Designing an antibody Fv against a DUF2493 domain-containing protein

One helical leucine of the target, a DUF2493 domain-containing protein, is surrounded by side chains from both chains of the starting antibody.

Target: MKVLIAGSRYYRDYQKILAVVKSLDIDLLIAGGCRGADTLGVRAARQCGIRYVEYPADWQRFGKSAGPIRNAQMLKMEKPDLVLVFHEDLTKSKGTRDMIISASLAGISYRIFT

Starting design: VH: QVQLVQSGAEVKKPGSSVKVSCKASGGTYDINLFSWVRQAPGQGLEWMGWIALHKGMTNYAQKFQGRVIITADESSNTAYMELNSLKSEDTAVYYCAKVYNDFDEIDDFDPWFSLEIWGQGTMVTVSS VL: DIVLTQTPLSLPVSLGDQASISCRSSQSLPQEEPFDNLHWYLQKPGQSPKLLIYKASERASGVPDRFSGSGSGTDFTLKISRVEAEDLGVYFCSQAGPGMKTTFGAGTKLELK

In silico complex, binder last:
């Protein structure tokens, strides 16, 4: 299955991310290229021998719209089966909430871990 | 306060097309999504589709797939609904509505997609 | 697609009556996390629809507390404790499924006897 990792730039619970990644039959892990959940997701993919792809936001080109544009791009280009969200407090991240809304609009399932 | 102002009433012939505009005045919501709903005279509400402006995402009701094109101009915060190959049964009031999603007070993972702000409606009459 | 069946289609009342409107879904709501929420709209004569209740039971801003929504799964109810003249019109239930695919009930016309 294709899995997209999203979440806090300050998320630090690698063992939870690793446990979730190991619990799934992942063919491709997709991440936004940020620190925190994105970076730890990629690290978990490398440790498990899982293929991954990263989608960094183009802040120079799109300014403060770069995050939402990149989130829509990941969903459109990769069409993941599942979005995994690792965040300690969703009320403090517009980018992570944007991913949840975008997944909902695309009809893609998601799971949230705190 | 956000308001939606739609273009004026139109009279069209069968086989032609109509394009209705919907301009939002005021700030943008986090999602900034426009939904289109029509109502034939004396009938109920029928969803046509939506567009999420800065996300490049659209979705259409199956009934209108291939006949409806929903577009937007982000710089003017305006959505457009174009309906092609008009028939007399397309005579209706066409509404735009904006989804309200108070993302700052999200209840866990349950975003709701209610249509809180509605335009005044645009009457489209299709007659010979 | 999810079908919403409203009953009754016409509800004649006297002012001051209690009114109750049913909406039944062809599938349990929420159908899938996180998508399914049931909403109620009121369309007064000559006006655009207006959001009345969202998430089955939450009153929209400015909606009087004589309106209440309840239900879960397949069965939902809108109640008006004391009907006023300004409450007359057509009530629609609505849901948005995966991909925000929206459906409406056929409507219930609340009208004077």
């Amino acid at each position: 299955m294709k899995v997209l990792i999203a979440g806090s730039r300050y998320y630090r619970d690698y063992q939870k991310i690793l446990a979730v990644v190991k619990s799934l039959d992942i063919d491709l892990l997709i991440a936004g290229g940020c620190r925190g959940a994105d970076t730890l997701g990629v690290r978990a993919a490398r440790q498990c021998g899982i293929r991954y792809v990263e989608y960094p936001a183009d802040w120079q080109r799109f300014g403060k719209s770069a995050g939402p544009i990149r989130n829509a791009q990941m969903l459109k280009m990769e069409k993941p089966d599942l979005v995994l969200v690792f965040h300690e407090d969703l009320t403090k991240s517009k980018g992570t909430r944007d991913m949840i809304i975008s997944a909902s609009l695309a009809g893609i399932s998601y799971r949230i871990f705190t | 306060q956000v308001q939606l102002v739609q273009s004026g009433a139109e009279v069209k012939k069968p086989g032609s097309s109509v394009k209705v505009s919907c301009k939002a005045s005021g700030g943008t919501y986090d999602i900034n999504l426009f939904s289109w709903v029509r109502q034939a005279p004396g009938q109920g509400l029928e969803w046509m589709g939506w567009i999420a402006l800065h996300k490049g995402m659209t979705n259409y009701a199956q009934k209108f797939q291939g006949r409806v094109i929903i577009t937007a101009d982000e710089s003017s915060n305006t959505a457009y609904m174009e309906l092609n190959s008009l028939k007399s049964e397309d005579t209706a009031v066409y509404y735009c509505a904006k989804v309200y999603n108070d993302f700052d007070e999200i209840d866990d993972f349950d975003p709701w997609f209610s249509l809180e702000i509605w335009g005044q409606g645009t009457m489209v009459t299709v007659s010979s | 697609d999810i079908v919403l069946t409203q009953t009754p289609l016409s509800l004649p009342v006297s002012l001051g009556d209690q009114a109750s409107i049913s909406c039944r879904s062809s599938q349990s709501l929420p159908q899938e996390e996180p998508f399914d929420n049931l909403h109620w709209y009121l369309q007064k004569p000559g006006q655009s629809p207006k959001l009345l209740i969202y998430k089955a039971s939450e009153r929209a801003s400015g909606v009087p507390d004589r309106f209440s929504g309840s239900g879960s799964g397949t069965d939902f109810t809108l109640k008006i404790s004391r009907v006023e003249a300004e409450d007359l019109g057509v009530y629609f239930c609505s849901q948005a499924g995966p991909g925000m695919k929206t459906t409406f009930g056929a409507g219930t016309k609340l009208e004077l006897k």

That leucine is Leu105. Numbering runs sequentially along each chain; antibody residues are marked VH or VL, and unmarked residues are the target's. However plausible they look, all structures and binding effects here are computed, not measured.

1. Does the variant with VH Lys55Tyr, VH Asp107Arg and VL Glu32Gln bind more strongly or more weakly than the start? Prediction: far more strongly, and it becomes the working design. VH Tyr55 trades lysine's salt bridge with Asp98 for a hydrogen bond and lies against Asp98, Ile101, Ser102 and Leu105. This broader cover of the helix may explain the gain, although VL Gln32 also grazes Ser109. VH Arg107 makes no lasting contact.

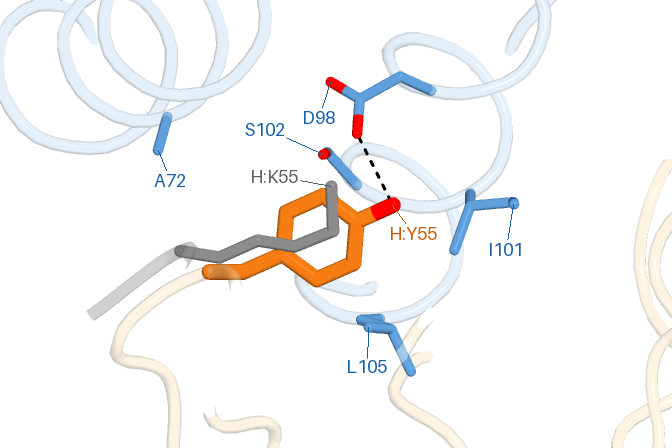
VH Lys55Tyr near Asp98, Ile101, Ser102 and Leu105, with the old side chain gray, the new orange and the target blue. The close-ups each come from a single predicted structure, whose polar contacts are dashed; the text counts only contacts that most of the models share.

2. Is binding impaired by VH Thr58Lys and VL Glu33Phe? Prediction: yes, impaired. Neither position holds the target before or after. VH Leu33 leaves Leu105 while other packing appears, so the contacts offer no clear explanation.

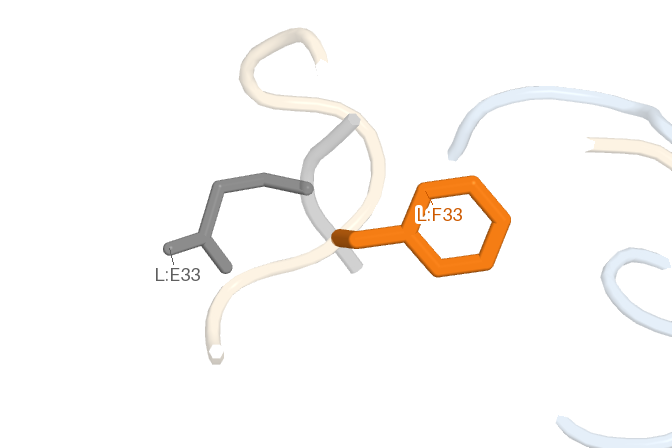
VL Glu33Phe, with no target residue nearby.

3. Is the variant with VH His54Lys, VH Glu105Tyr and VH Pro111Val worse at binding than the working design? Prediction: no, they are comparable, and it is not kept. VH Lys54 swaps packing on Pro68 for a salt bridge with Asp98. VH Tyr105 reaches Thr91, and VH Val111 meets Ser104 and forms a backbone hydrogen bond to Tyr110. Extra contacts need not bring a gain.

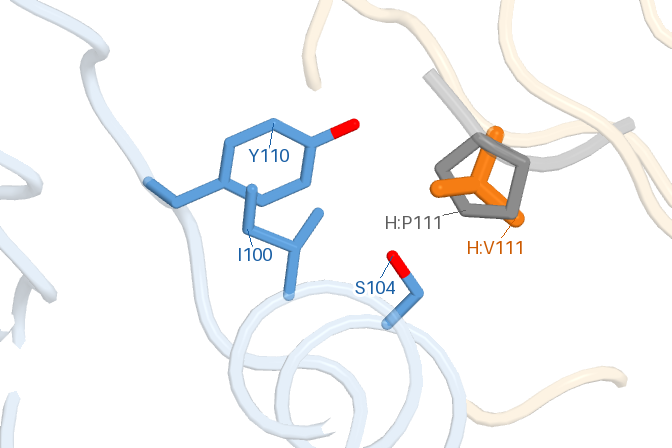
VH Pro111Val near Ile100, Ser104 and Tyr110.

4. Do VH Leu33Phe, VH Asp108Gly and VL Phe35Val make a stronger binder or a weaker one? Prediction: a much weaker one. VH Phe33 still meets Leu105, but the shorter VL Val35 loses Ser104, as does VH Phe113. Packing on Ile101 and Ser102 also thins, suggesting a looser fit along the helix.

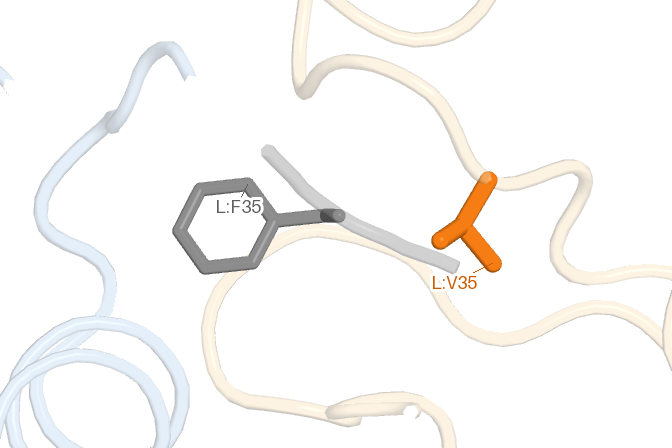
VL Phe35Val, overlaid on the new pose, with no target residue nearby.

5. Is binding impaired by VH Met57Phe, VH Phe109Leu and VL Gly99Ser? Prediction: yes, severely. Beforehand, VH Met57 touches Leu105, VH Phe109 rests on Leu90, Thr91 and Arg97, and VL Gly99 hydrogen-bonds to Ser104, backbone to backbone. The variant cannot be placed reliably, leaving the cause open.

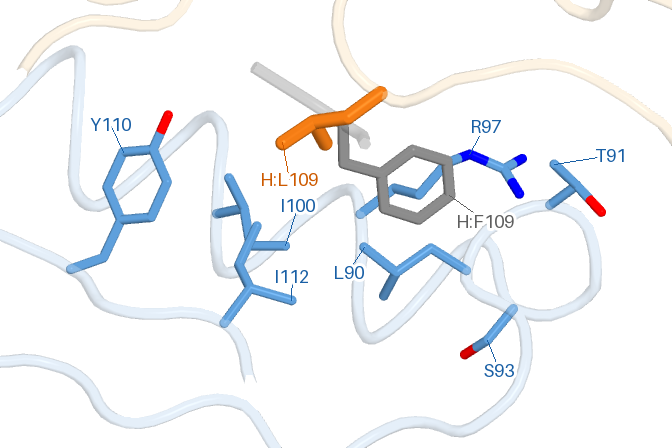
VH Phe109Leu near Leu90, Thr91, Arg97 and Ile112.

6. Is the variant with VH Tyr55Lys, VH Phe109Arg and VL Gly99Phe a worse binder? Prediction: yes, worse. The pose shifts. VH Lys55 regains its salt bridge with Asp98 but lacks the ring's packing, and VH Arg109 leaves the patch around Leu90. These losses may outweigh VL Phe99's new contact with Ala106 and Gly107.

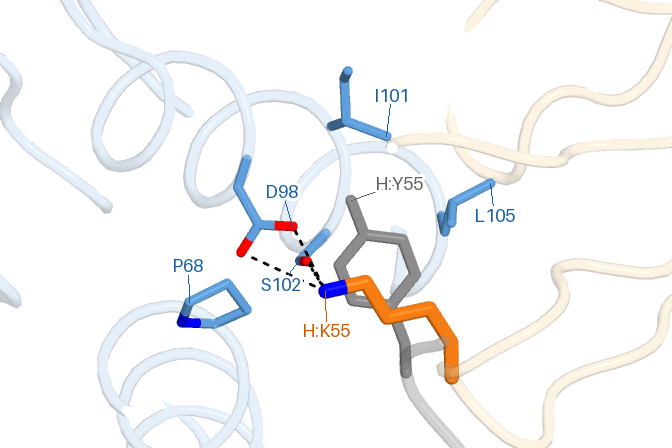
VH Tyr55Lys near Asp98, Ile101, Ser102 and Leu105.

7. Which describes the variant with VH Ile31Asp and VH Phe109Thr: stronger or weaker? Prediction: weaker. VH Asp31 gives up Ile101, and VH Thr109 gives up Leu90, Thr91 and Arg97. New hydrogen bonds elsewhere, to Asp98 and Tyr110, apparently fail to repay the lost hydrophobic packing here.

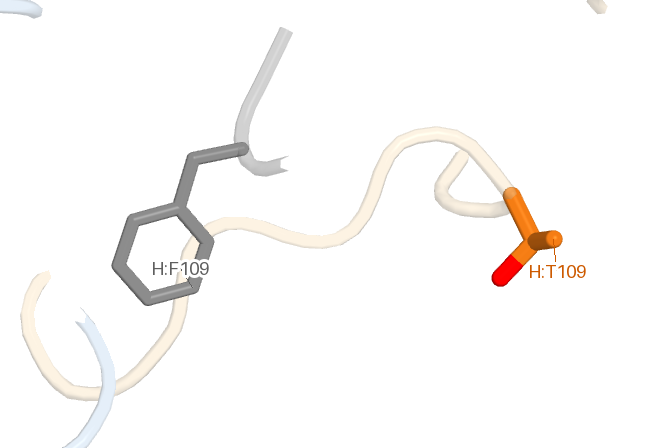
VH Phe109Thr, overlaid on the new pose, with no target residue nearby.

8. Is binding impaired by VH Phe109Val, VL Pro34Gly and VL Glu58Asp? Prediction: yes, impaired. VH Val109 loses the Leu90 patch, and VL Gly34 loses proline's contact with Tyr110; glycine may also slacken the loop. VL position 58 stays out of contact.

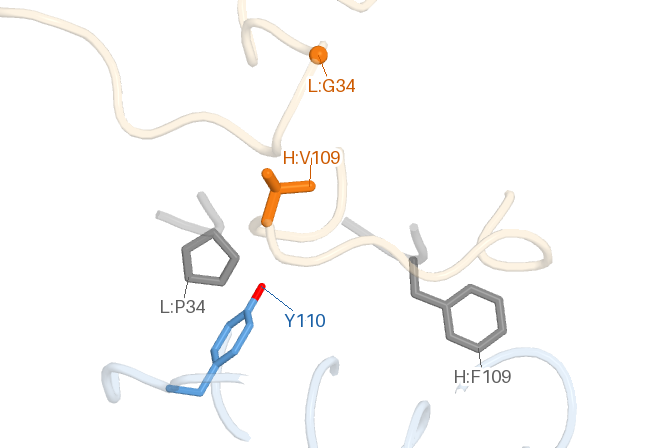
VH Phe109Val and VL Pro34Gly with Tyr110, overlaid on the new pose.

9. Does the variant with VH Asp108Glu, VH Pro111Tyr and VL Phe35Tyr bind worse than the working design? Prediction: yes, worse. VH Tyr111 loses proline's light touch on Ile100, Ser104 and Tyr110. VL Tyr35 leaves Ser104 and only brushes Tyr110. Perhaps neither larger side chain fits beside the helix.

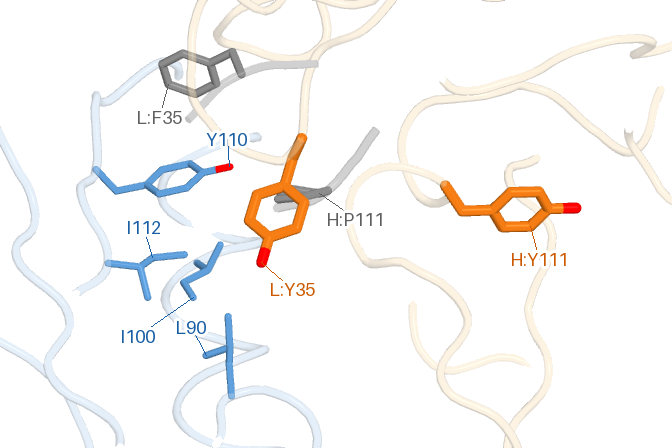
VL Phe35Tyr and VH Pro111Tyr with Leu90, Ile100, Tyr110 and Ile112, overlaid on the new pose.

10. Do VH Phe109Thr and VL Glu33Phe strengthen or weaken binding? Prediction: they weaken it. VH Thr109 keeps only Leu90, and VL Phe33 finds no partner. Elsewhere, VH Leu33 leaves Leu105 and VL Gly99 loses its backbone bond to Ser104, which may add to the cost.

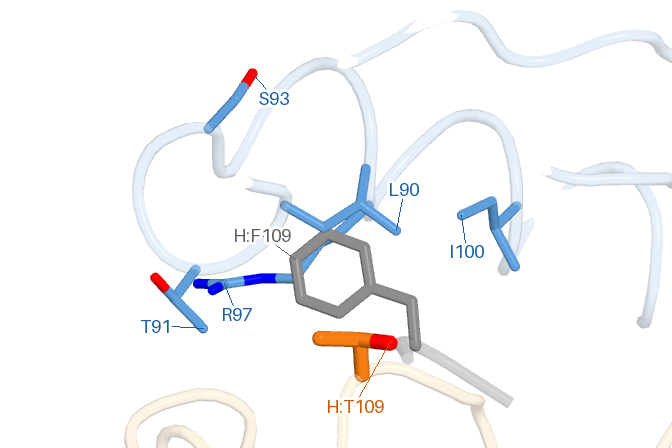
VH Phe109Thr near Leu90, Thr91 and Arg97.

11. Is binding impaired by VH Ile31Asp, VH His54Lys and VH Asp110Gly? Prediction: not at all; it is enhanced, and this becomes the working design. VH Lys54 forms a salt bridge with Asp98, while VH Asp31 loses Ile101 and VH Gly110 drops a hydrogen bond to Tyr110. VH Asp102 and VH Glu105 now pair with Arg97. Glycine may let their loop settle into better charge pairing, but no variant tests it alone.

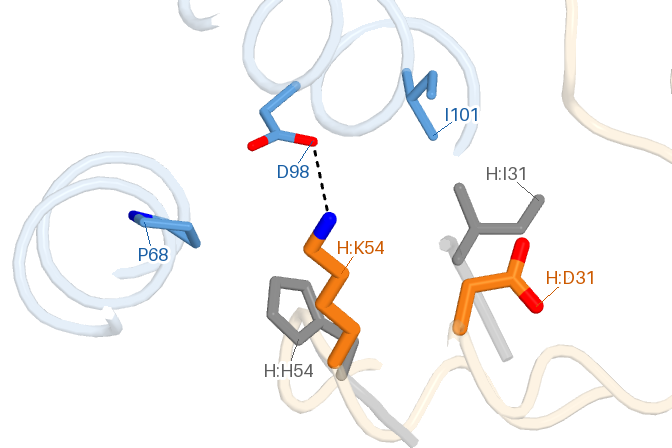
VH His54Lys and VH Ile31Asp near Pro68, Asp98 and Ile101.

12. Is the variant with VH Glu105Trp, VH Gly110Leu and VL Pro98Tyr worse at binding? Prediction: yes, far worse. The bulkier residues touch Thr91, Tyr110 and Gly107, respectively. However, uncharged tryptophan cannot keep the salt bridge with Arg97, and VH Phe109 lets go of Tyr110 and Ile112, suggesting a disturbed loop.

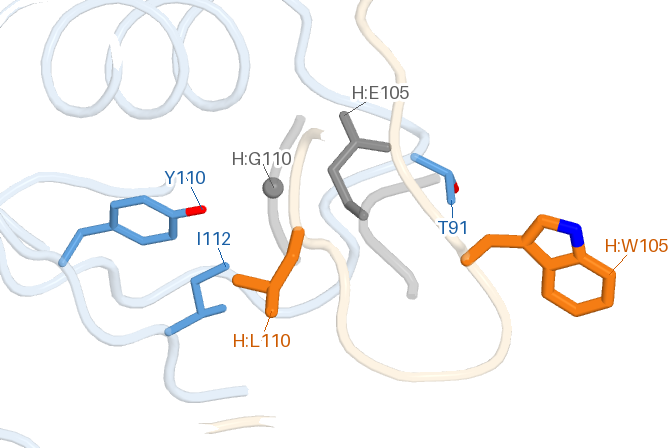
VH Glu105Trp and VH Gly110Leu with Thr91, Tyr110 and Ile112, overlaid on the new pose.

13. Do VH Phe113Leu and VL Pro98Leu give a stronger binder or a weaker one? Prediction: a far weaker one. VL Leu98 reaches Gly107, but VH Leu113 loses the ring's hold on Ser104 and Leu105, and the salt bridges to Arg97 vanish. The ring may both cover the helix and brace its own loop.

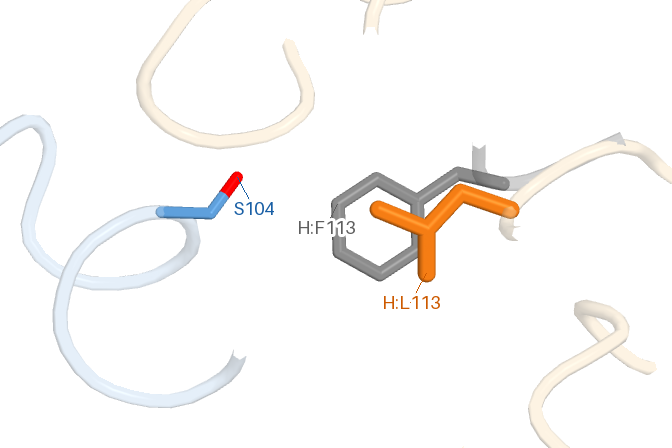
VH Phe113Leu with Ser104, overlaid on the new pose.

14. Is binding impaired by VH Asn101Asp, VH Phe103Gly and VH Phe113Leu? Prediction: yes, greatly. No dependable pose emerges. Removing the rings is a plausible cause, since VH Phe103 normally lies against Arg97, Ile100 and Ile101, and VH Phe113 against Ser104 and Leu105.

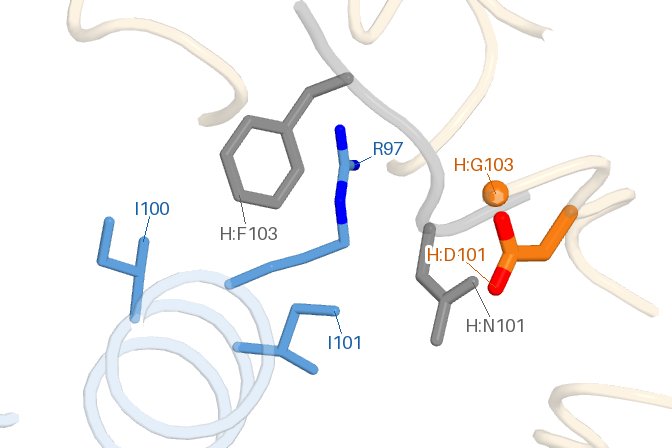
VH Phe103Gly and VH Asn101Asp with Arg97, Ile100 and Ile101, overlaid on the earlier pose.

15. Is the variant with VH Asn101Val and VH Phe109Thr worse at binding than the working design? Prediction: no, it is better, and both changes carry forward. VH Val101 sets a hydrophobic side chain against Ile101, which asparagine only grazes. VH Thr109 releases Ile112 and Tyr110, but VH Asp108 and the VH Gly110 backbone take them over. That handover may explain why threonine is tolerated here, though it accompanies losses in variants 7 and 10.

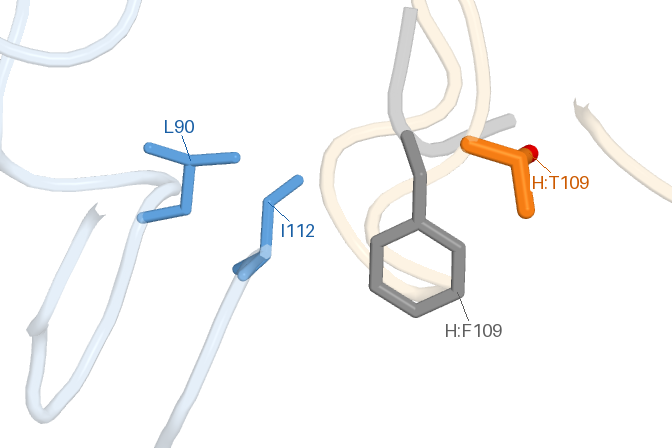
VH Phe109Thr near Leu90 and Ile112.

16. Which describes the variant with VH Lys54His, VH Phe103Tyr and VH Phe113Val: stronger or weaker? Prediction: much weaker. VH His54 exchanges the Asp98 salt bridge for packing on Pro68, and VH Tyr103 keeps Ile100 but moves from Leu90 to Ile112. VH Val113, like leucine before it, loses Ser104 and Leu105. Any of these could contribute.

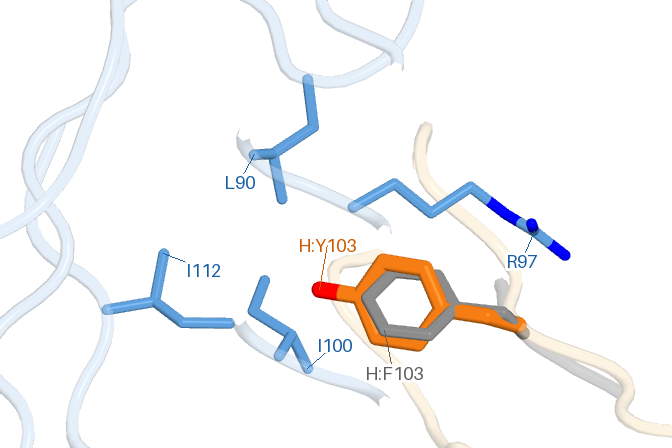
VH Phe103Tyr near Leu90, Arg97, Ile100 and Ile112.

17. Is binding impaired by VH Trp50Tyr, VH Met57Phe and VL Pro98Gln? Prediction: no, it is preserved, and the working design stands. VH Tyr50 adds a hydrogen bond to the Leu105 backbone, VH Phe57 extends to Ala72, Leu75 and Lys76, and VL Gln98 meets Gly107. Losing the Arg97 salt bridge and the backbone bond to Tyr110 may cancel these gains.

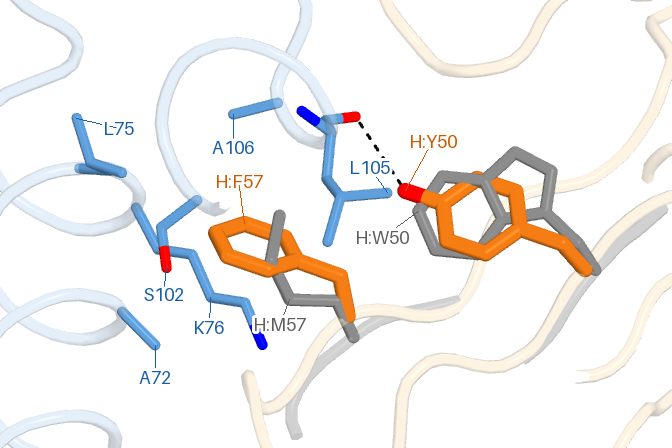
VH Met57Phe and VH Trp50Tyr near Ala72, Leu75, Lys76 and Leu105.

Variant 15 is the best design overall, predicted to bind far better than the start, with moderate confidence in its modelled interface. It combines the changes of variants 1, 11 and 15.

Final design: VH: QVQLVQSGAEVKKPGSSVKVSCKASGGTYDDNLFSWVRQAPGQGLEWMGWIALKYGMTNYAQKFQGRVIITADESSNTAYMELNSLKSEDTAVYYCAKVYVDFDEIRDTGPWFSLEIWGQGTMVTVSS VL: DIVLTQTPLSLPVSLGDQASISCRSSQSLPQQEPFDNLHWYLQKPGQSPKLLIYKASERASGVPDRFSGSGSGTDFTLKISRVEAEDLGVYFCSQAGPGMKTTFGAGTKLELK

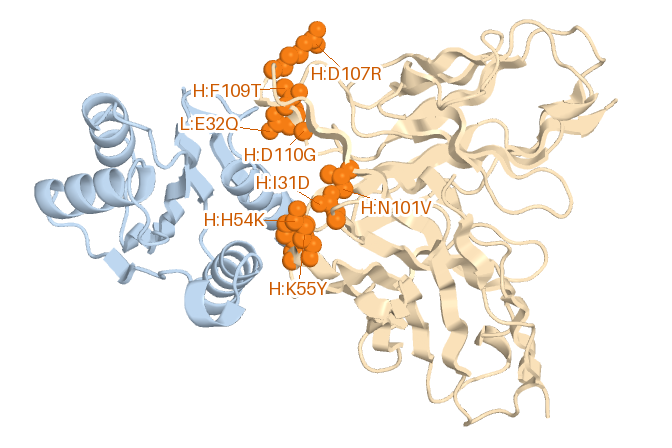
The final complex, with the target pale blue, the antibody pale orange and side chains that differ from the start as orange spheres.

For this target, the predictions favor hydrophobic cover of the helix bearing Ile100, Ile101 and Leu105: aromatic rings at VH 50, 55, 103 and 113, supported by nonpolar side chains at VH 57, VH 101 and VL 100. They also favor matching the nearby charges, with VH Lys54 facing Asp98 and VH Glu105 facing Arg97. Glycines at VH 110 and VL 99 supply backbone hydrogen bonds to Tyr110 and Ser104.

Because changes come in groups, single positions are judged by inference. The clearest thing to avoid is a smaller, aliphatic side chain at VH 113, which always accompanies a large predicted loss. Replacing VL Phe35 or VL Gly99 also looks unfavorable, and the ring at VH 109 appears dispensable only when its neighbors take over its contacts.